The target was bS6, a protein of the small ribosomal subunit, from Ruthia magnifica subsp. Calyptogena magnifica. The site covered one face and an edge of its β-sheet, along with neighboring helices and loops.

Target sequence: MRHYEITLIVHPDQSAQVGTMMEKYKEIITTGGGKIHRKEDWGRKHLAYPIKKIYKAHYLMMNIECDQEVLDKLNYNFRFNDAILRNLIISEDGVITTPSIMMANKDKEKGRS

Starting minibinder, 63 residues long: PKEVIFNFKDPIFSEEEKEEINRKVHELYNEPYSKYHSEEILQEFAVKLLSMSKKELKELLKQ

Structure prediction before any mutation:
Amino acid sequence: MRHYEITLIVHPDQSAQVGTMMEKYKEIITTGGGKIHRKEDWGRKHLAYPIKKIYKAHYLMMNIECDQEVLDKLNYNFRFNDAILRNLIISEDGVITTPSIMMANKDKEKGRS
Amino acid sequence: PKEVIFNFKDPIFSEEEKEEINRKVHELYNEPYSKYHSEEILQEFAVKLLSMSKKELKELLKQ
Repeated sequence: MRHYEITLIVHPDQSAQVGTMMEKYKEIITTGGGKIHRKEDWGRKHLAYPIKKIYKAHYLMMNIECDQEVLDKLNYNFRFNDAILRNLIISEDGVITTPSIMMANKDKEKGRS
Repeated sequence: PKEVIFNFKDPIFSEEEKEEINRKVHELYNEPYSKYHSEEILQEFAVKLLSMSKKELKELLKQ
């Protein structure tokens, strides 16, 4: 089993489908014997330059533990899901469960009352 | 060494250009000082990489 951090950006018109997408990926991971150790929704962020005439994207991140077969399935699903504009998969040394700085920044923006 | 897979679906890049950009990103994540970067710095880089324009992605090729 290897550890990975996966970051996706999703077409903003598909933001309502993000939950369904993440449940699909969770099922692929868990059915293959893997685990999700951290899952974060970073919300919509402005892009520095438009991708396919889109000026925002919905950012998602997860830290997972899986074998190569599961990773290959995920990578295939990311490539052929037109709602995913880009994704990045990076191997990690171990389990990460603490909320990332991106969640702290998101809470700060939202939490001004 | 870190495994890196960067998928981007910009139609303006040939497969050769996409492969070269992936090689550069792999090199950046595996350069000698990469293991000393904080999680914050690495995640900020990931956010930037995922949002890069065509021009910015081509700038990676010049490095």

Each design made one or two swaps in the parent, meaning the best design up to that point. All structures and changes in binding described here were computed, not measured.

## Design 1: Asp10Glu

Asp10, in the loop after the binder's strand, formed a salt bridge with target Arg86. The predicted consequence of Asp10Glu for complex formation was probably a loss, so the parent stayed. Glu10 kept the bridge, but binder Gln43 lost its hydrogen bond to target Glu5. The longer acid may have nudged the binder out of position.

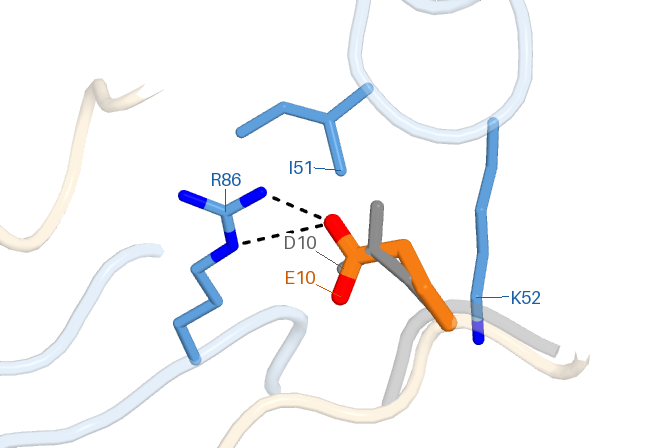
Binder swap Asp10Glu, with the old side chain gray, the new one orange, and target Ile51, Lys52 and Arg86 blue. Dashes in these pictures mark polar contacts in a single prediction; the text goes by what most predictions agree on, which may be fewer bonds.

## Design 2: His26Lys and Val47Ile

His26, in the binder's first helix, had no lasting target contact, while Val47, in the second, rested against target Trp42, Tyr59 and Met102. With both swaps, the target was predicted to be held about equally tightly, and neither was kept. Lys26 found no partner and Ile47 met the same three residues, so its extra carbon apparently added little.

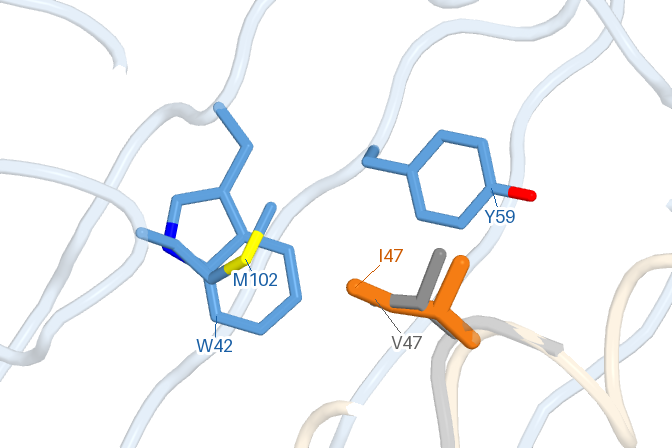
Binder swap Val47Ile with target Trp42, Tyr59 and Met102.

## Design 3: Pro1Ser

The binder's first residue only grazed target Ser91. After Pro1Ser, the binder showed a gain in predicted affinity and became the parent. Ser1 made equally little contact, although binder Gln43 now lay against target Trp42. The local contacts did not explain the gain.

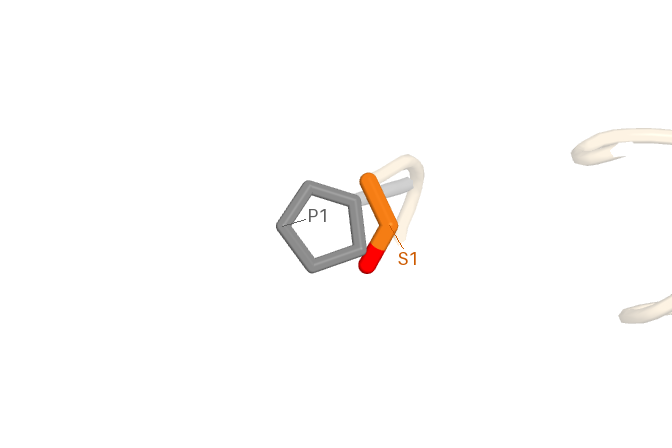
Pro1Ser at the binder's amino terminus.

## Design 4: Asn7Gly and Ser51Glu

Asn7, in the binder's strand, hydrogen-bonded to target Asn75 and Asn87, and Ser51, in the second helix, touched target Leu47. The swaps made no clear difference to modelled complex formation and were dropped. Gly7 retained the backbone bond to Asn87, while Glu51 bonded to target Tyr59 and the Ala48 backbone. Either the Asn7 side chain mattered little or the two changes offset each other.

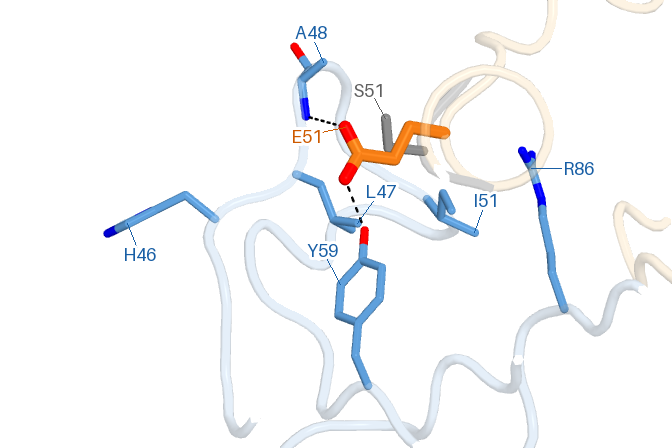
Binder swap Ser51Glu near target Leu47, Ala48 and Tyr59.

## Design 5: Glu56Gln

Glu56, in the binder's third helix, leaned on target Tyr49. With Glu56Gln, the target was expected to be held about as tightly as before, and the parent stood. Gln56 merely brushed target Ala48, and the charge here seemed dispensable.

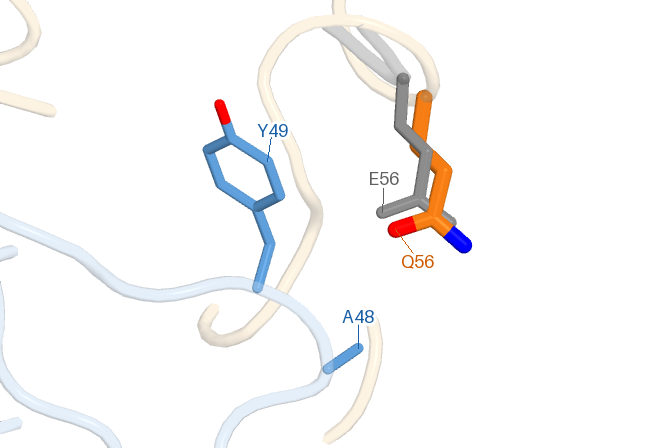
Binder swap Glu56Gln beside target Ala48 and Tyr49.

## Design 6: Ile5Glu and Asp10Glu

Binder Ile5 met target Ile89 through both backbone pairing and packing, and Asp10 bridged to target Arg86. After these swaps, predicted affinity was level with the parent's, so neither was retained. Those contacts all survived, and the binder's new Glu5 hydrogen-bonded to target Asn75. That bond may have balanced the probable cost of Asp10Glu.

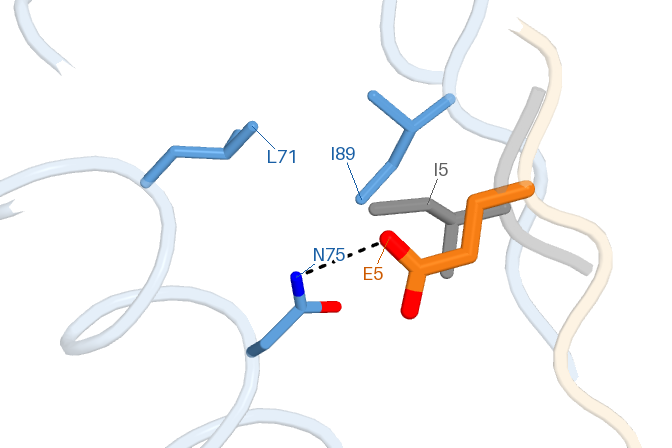
Binder swap Ile5Glu with target Leu71, Asn75 and Ile89.

## Design 7: Glu39Thr

Glu39, in the binder's second helix, made a salt bridge with target Arg38 but also sat near the like-charged target Glu5. The computed consequence of Glu39Thr was a loss in binding, and it was rejected. Thr39 only skimmed target Ile96. The bridge had presumably been worth more than the repulsion cost.

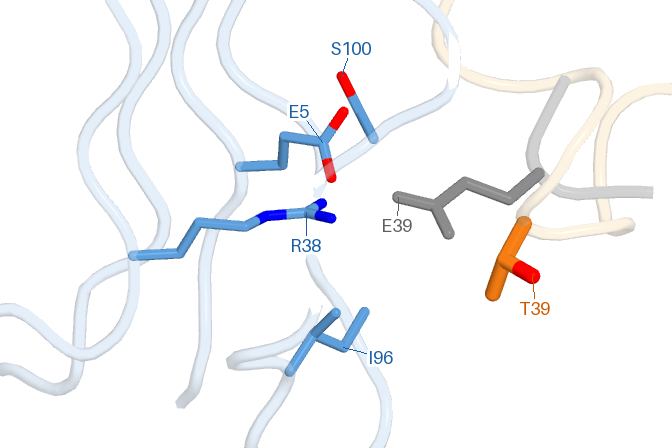
Binder swap Glu39Thr near target Glu5, Arg38 and Ile96.

## Design 8: Glu3Tyr and Asp10Trp

These binder acids flanked the strand: Glu3 bridged to target Arg2 and bonded to Tyr4, while Asp10 paired with target Arg86. With both made aromatic, the target was predicted to be held slightly more tightly, and this design became the parent. Tyr3 lay against target Tyr4, Leu71 and Ile89. Trp10 covered target Ile51 and Lys52, and its backbone bonded to Arg86. Burying nonpolar surface plausibly repaid the lost bridges, though this design alone could not divide the credit.

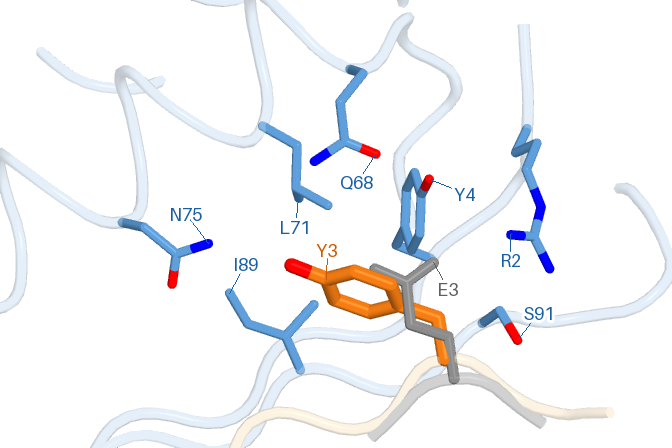
Binder swap Glu3Tyr with target Arg2, Tyr4, Leu71 and Ile89.

## Design 9: Gln43Thr and Ser51Glu

On the binder's second helix, Gln43 lightly touched a patch including target Glu5, Trp42 and Met102, and Ser51 grazed target Leu47, Tyr59 and Arg86. The predicted consequence for complex formation was a large loss, and both swaps were discarded. Thr43 bonded to Glu5 and touched Trp42, and Glu51 bonded to Tyr59, but binder Trp10 lost its contacts with target Lys52 and Arg86. Since Ser51Glu had been tolerated in design 4, suspicion fell on the short, branched threonine, which may have shifted the helix.

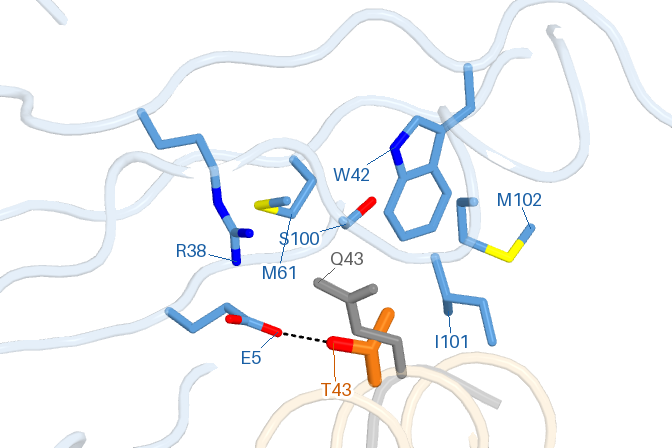
Binder swap Gln43Thr with target Glu5, Trp42 and Met102.

## Design 10: Phe8Gln and Val47Ile

Phe8, in the binder's strand, lay against target Arg86, and Val47 against target Trp42 and Tyr59. After the swaps, the binder showed a large loss in predicted affinity, and the parent remained. This design could not be placed reliably on the target, leaving no contacts to interpret. Val47Ile had seemed harmless in design 2, so removal of the aromatic ring was the likelier cause.

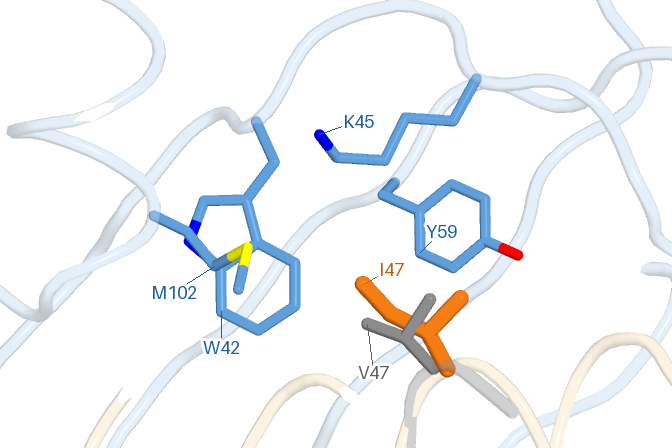
Binder swap Val47Ile with target Trp42, Lys45, Tyr59 and Met102.

## Design 11: Glu44Arg and Val47Ile

Binder Glu44 just reached target Met102, a helical turn from where Val47 met target Trp42 and Tyr59. With both swaps, the modelled hold on the target was about as tight, and neither was adopted. Arg44 had no stable partner, while Ile47 added contact with Met102. Position 44 appeared peripheral, and isoleucine at 47 again looked neutral.

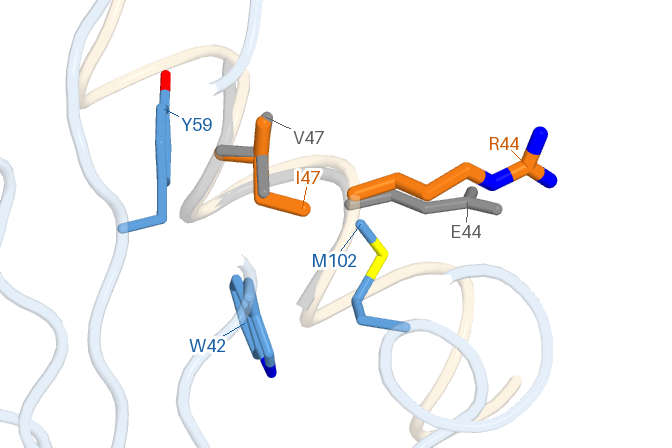
Binder swaps Glu44Arg and Val47Ile with target Trp42, Tyr59 and Met102.

## Design 12: Tyr3Glu and Glu56Gln

Binder Tyr3 rested on target Tyr4, Leu71 and Ile89, while Glu56 hardly reached target Tyr49. After these swaps, the binder showed a slight gain in predicted affinity and became the parent. Glu3 recovered its bridge to target Arg2 and its bond to Tyr4, and Gln56 settled against Tyr49. Either could have helped, although Glu56Gln alone had been neutral. The result suggested that Trp10 had supplied the gain in design 8.

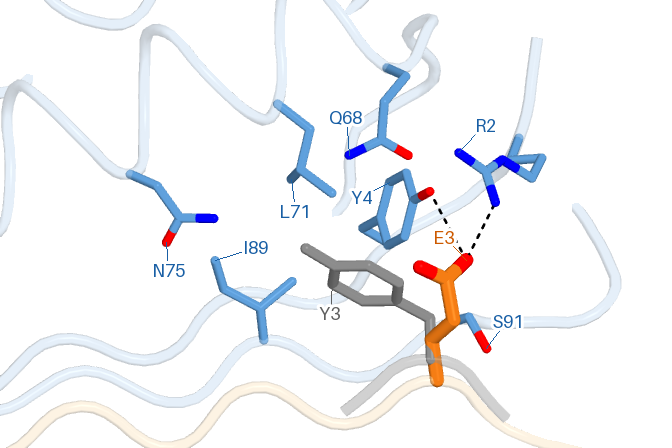
Binder swap Tyr3Glu with target Arg2, Tyr4, Leu71 and Ile89.

## Design 13: Glu40Ser and Leu61Ile

Glu40, in the binder's second helix, touched target Ile101, while Leu61, in the third, had no regular target partner. The swaps made essentially no difference to computed complex formation and were left behind. Ser40 still touched Ile101 and Ile61 stayed uninvolved, implying that position 40 needed neither length nor charge.

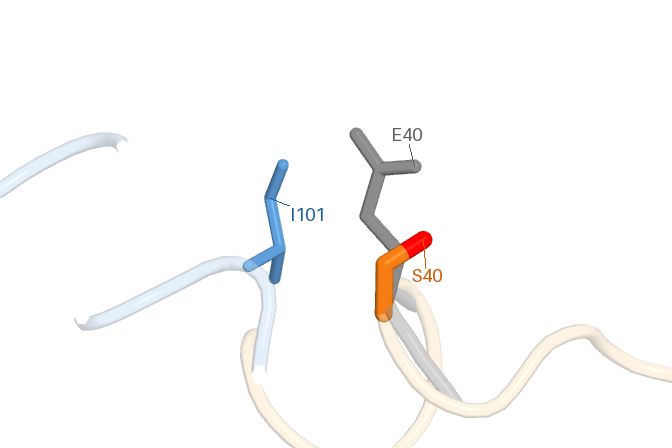
Binder swap Glu40Ser beside target Ile101.

## Design 14: Phe8Gln and Val47Ile

In the current parent, Phe8 still lay on target Arg86, and Val47 on target Trp42, Tyr59 and Met102. With this pair of swaps, the target was predicted to be held far more weakly, and the parent stayed. Gln8 contacted target Arg79 instead of Arg86, and Ile47 traded Trp42 for target Lys45. A flat ring against the arginine probably helped seat the binder, although Phe8Gln was never tested alone.

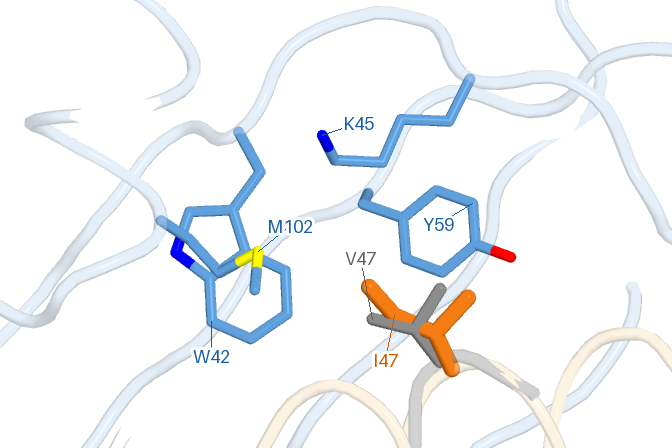
Binder swap Val47Ile near target Trp42, Lys45, Tyr59 and Met102.

## Design 15: Gln43Ser

Binder Gln43 now hydrogen-bonded to target Glu5 and pressed against Trp42. After Gln43Ser, predicted affinity fell far below the parent's, and the swap was rejected. Ser43 lost both contacts and touched target Met102 instead. Together with design 9, this suggested that glutamine's length let it reach Glu5 without disturbing the rest of the interface.

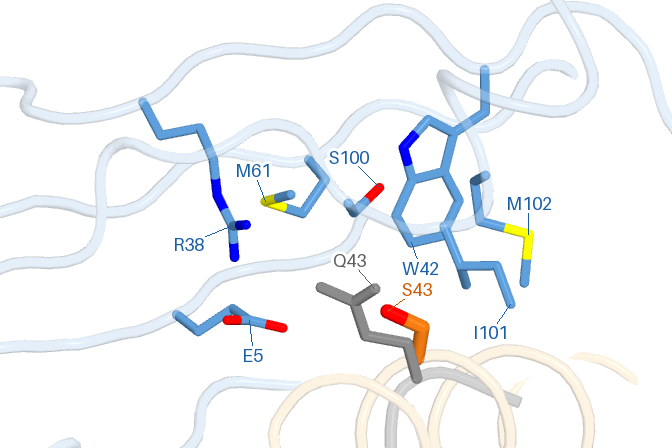
Binder swap Gln43Ser with target Glu5, Trp42 and Met102.

## Design 16: Glu3Ser and Ile5Trp

Binder Glu3 engaged target Arg2, Tyr4 and Ser91, and Ile5 paired with target Ile89. The swaps had no clear consequence for predicted binding and were not kept. Ser3 retained only its backbone bonds to Ser91, while Trp5 spread over target Tyr4, Leu71 and Ile89, the patch binder Tyr3 had once covered. New packing seemingly compensated for lost polar contacts.

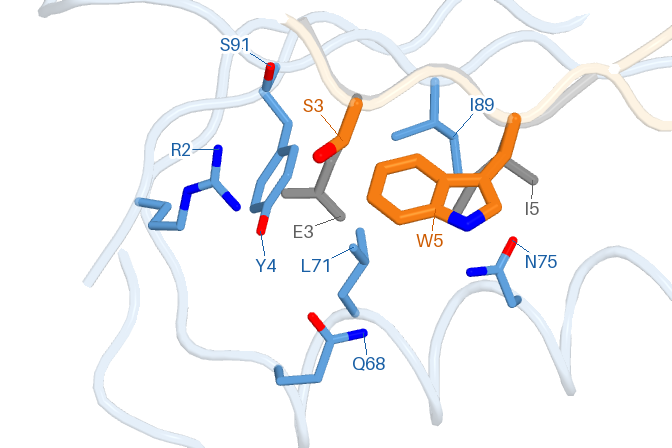
Binder swaps Glu3Ser and Ile5Trp with target Arg2, Tyr4, Leu71 and Ile89.

## Design 17: Trp10Asp and Val47Ile

Binder Trp10 lay along target Lys52, with a backbone bond to Arg86, and Val47 met target Trp42, Tyr59 and Met102. With both replaced, the target was expected to be held more weakly, so the parent stood. Asp10 regained its bridge to Arg86 and Ile47 kept valine's neighbors, but binder Lys9 lost its backbone pairing with target Leu85. The bridge appeared a poor substitute for tryptophan's packing.

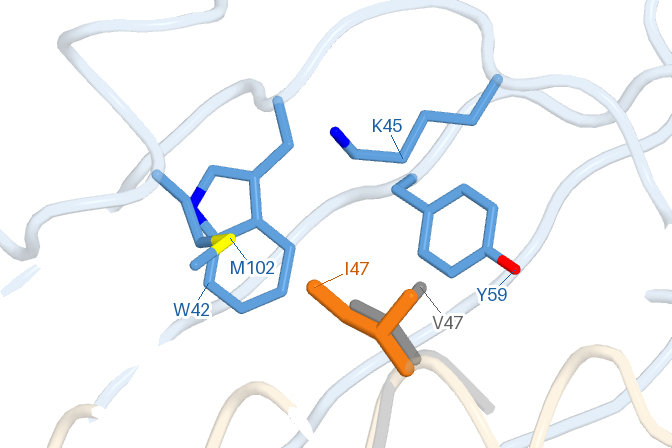
Binder swap Val47Ile beside target Trp42, Lys45, Tyr59 and Met102.

## Design 18: Trp10Ser and Val47Ile

The same binder residues changed here, Trp10 from its place on target Lys52 and Val47 from its nonpolar patch. After the swaps, the binder showed a loss in computed affinity, and neither was carried forward. Ser10 made no lasting contact, Ile47 packed as valine had, and binder Lys9 again came unpaired from target Leu85. Tryptophan may therefore have steadied the loop as well as buried surface.

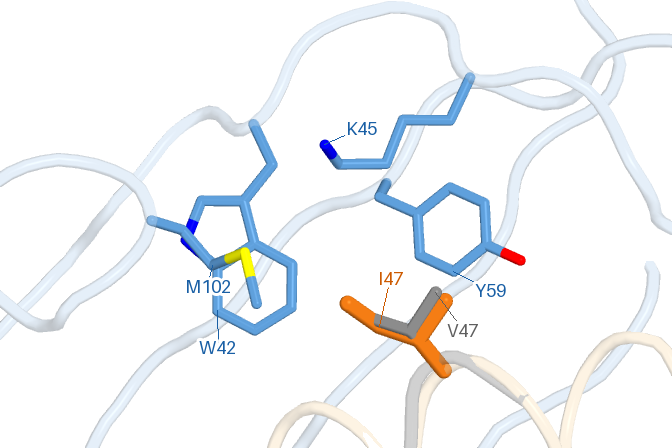
Binder swap Val47Ile and target Trp42, Lys45, Tyr59 and Met102.

## Design 19: Glu3Tyr and Leu50Glu

Binder Glu3 bridged to target Arg2, while Leu50, in the second helix, nestled among target Thr7, Ile9, Tyr59, Arg86, Asn87 and Leu88. The predicted consequence for complex formation was a large loss, and the design was discarded. No dependable bound arrangement emerged. Because Tyr3 had been tolerated earlier, the likely cause was placing a charge in leucine's largely nonpolar pocket.

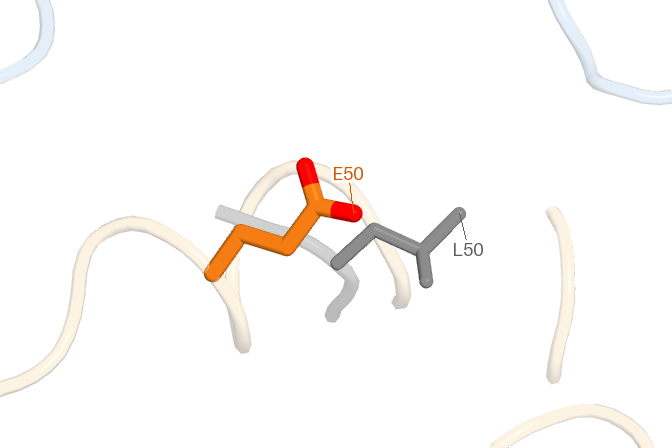
Binder swap Leu50Glu, with the parent laid onto the new pose.

## The final design

The best overall was design 12, which differed from the start by Pro1Ser, Asp10Trp and Glu56Gln. Its predicted binding was far better than the starting design's, and its interface was modelled with confidence.

Final sequence: SKEVIFNFKWPIFSEEEKEEINRKVHELYNEPYSKYHSEEILQEFAVKLLSMSKKQLKELLKQ

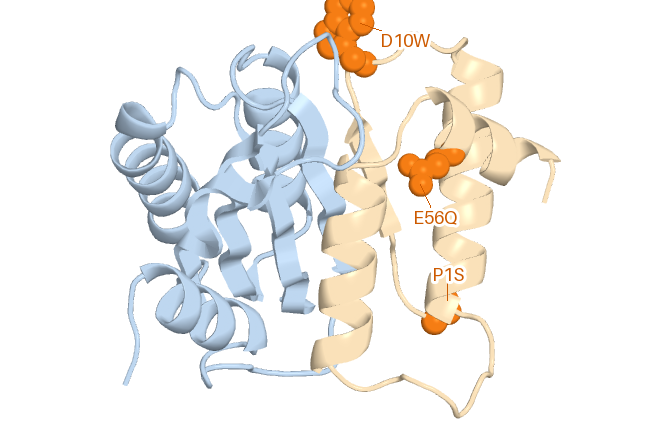
The final complex, with the target pale blue, the binder pale orange and the side chains that differ from the start as orange spheres.

## What the target wanted

The predictions favored a binder strand and flanking loops paired along the target's sheet edge, with the backbones of binder positions 3, 5, 7 and 9 bonded to target Ser91, Ile89, Asn87 and Leu85. Side chains at 3, 5 and 7 could vary, at least in paired swaps. Aromatic residues were preferred further along, with Phe8 against target Arg86 and Trp10 against target Lys52. Binder Lys9, bonded to the target backbone around Arg79, was never varied.

On the binder's second helix, the predictions favored an acid at 39 for target Arg38, glutamine at 43 for target Glu5 and Trp42, valine or isoleucine at 47, and leucine in the pocket at 50. Serine was preferred to proline at position 1 for unclear reasons, and position 56 accepted either acid or amide. The changes to avoid were removing the acid at 39, shortening Gln43 and, judging from paired swaps, giving up the ring at 8 or 10 or putting a charge at 50.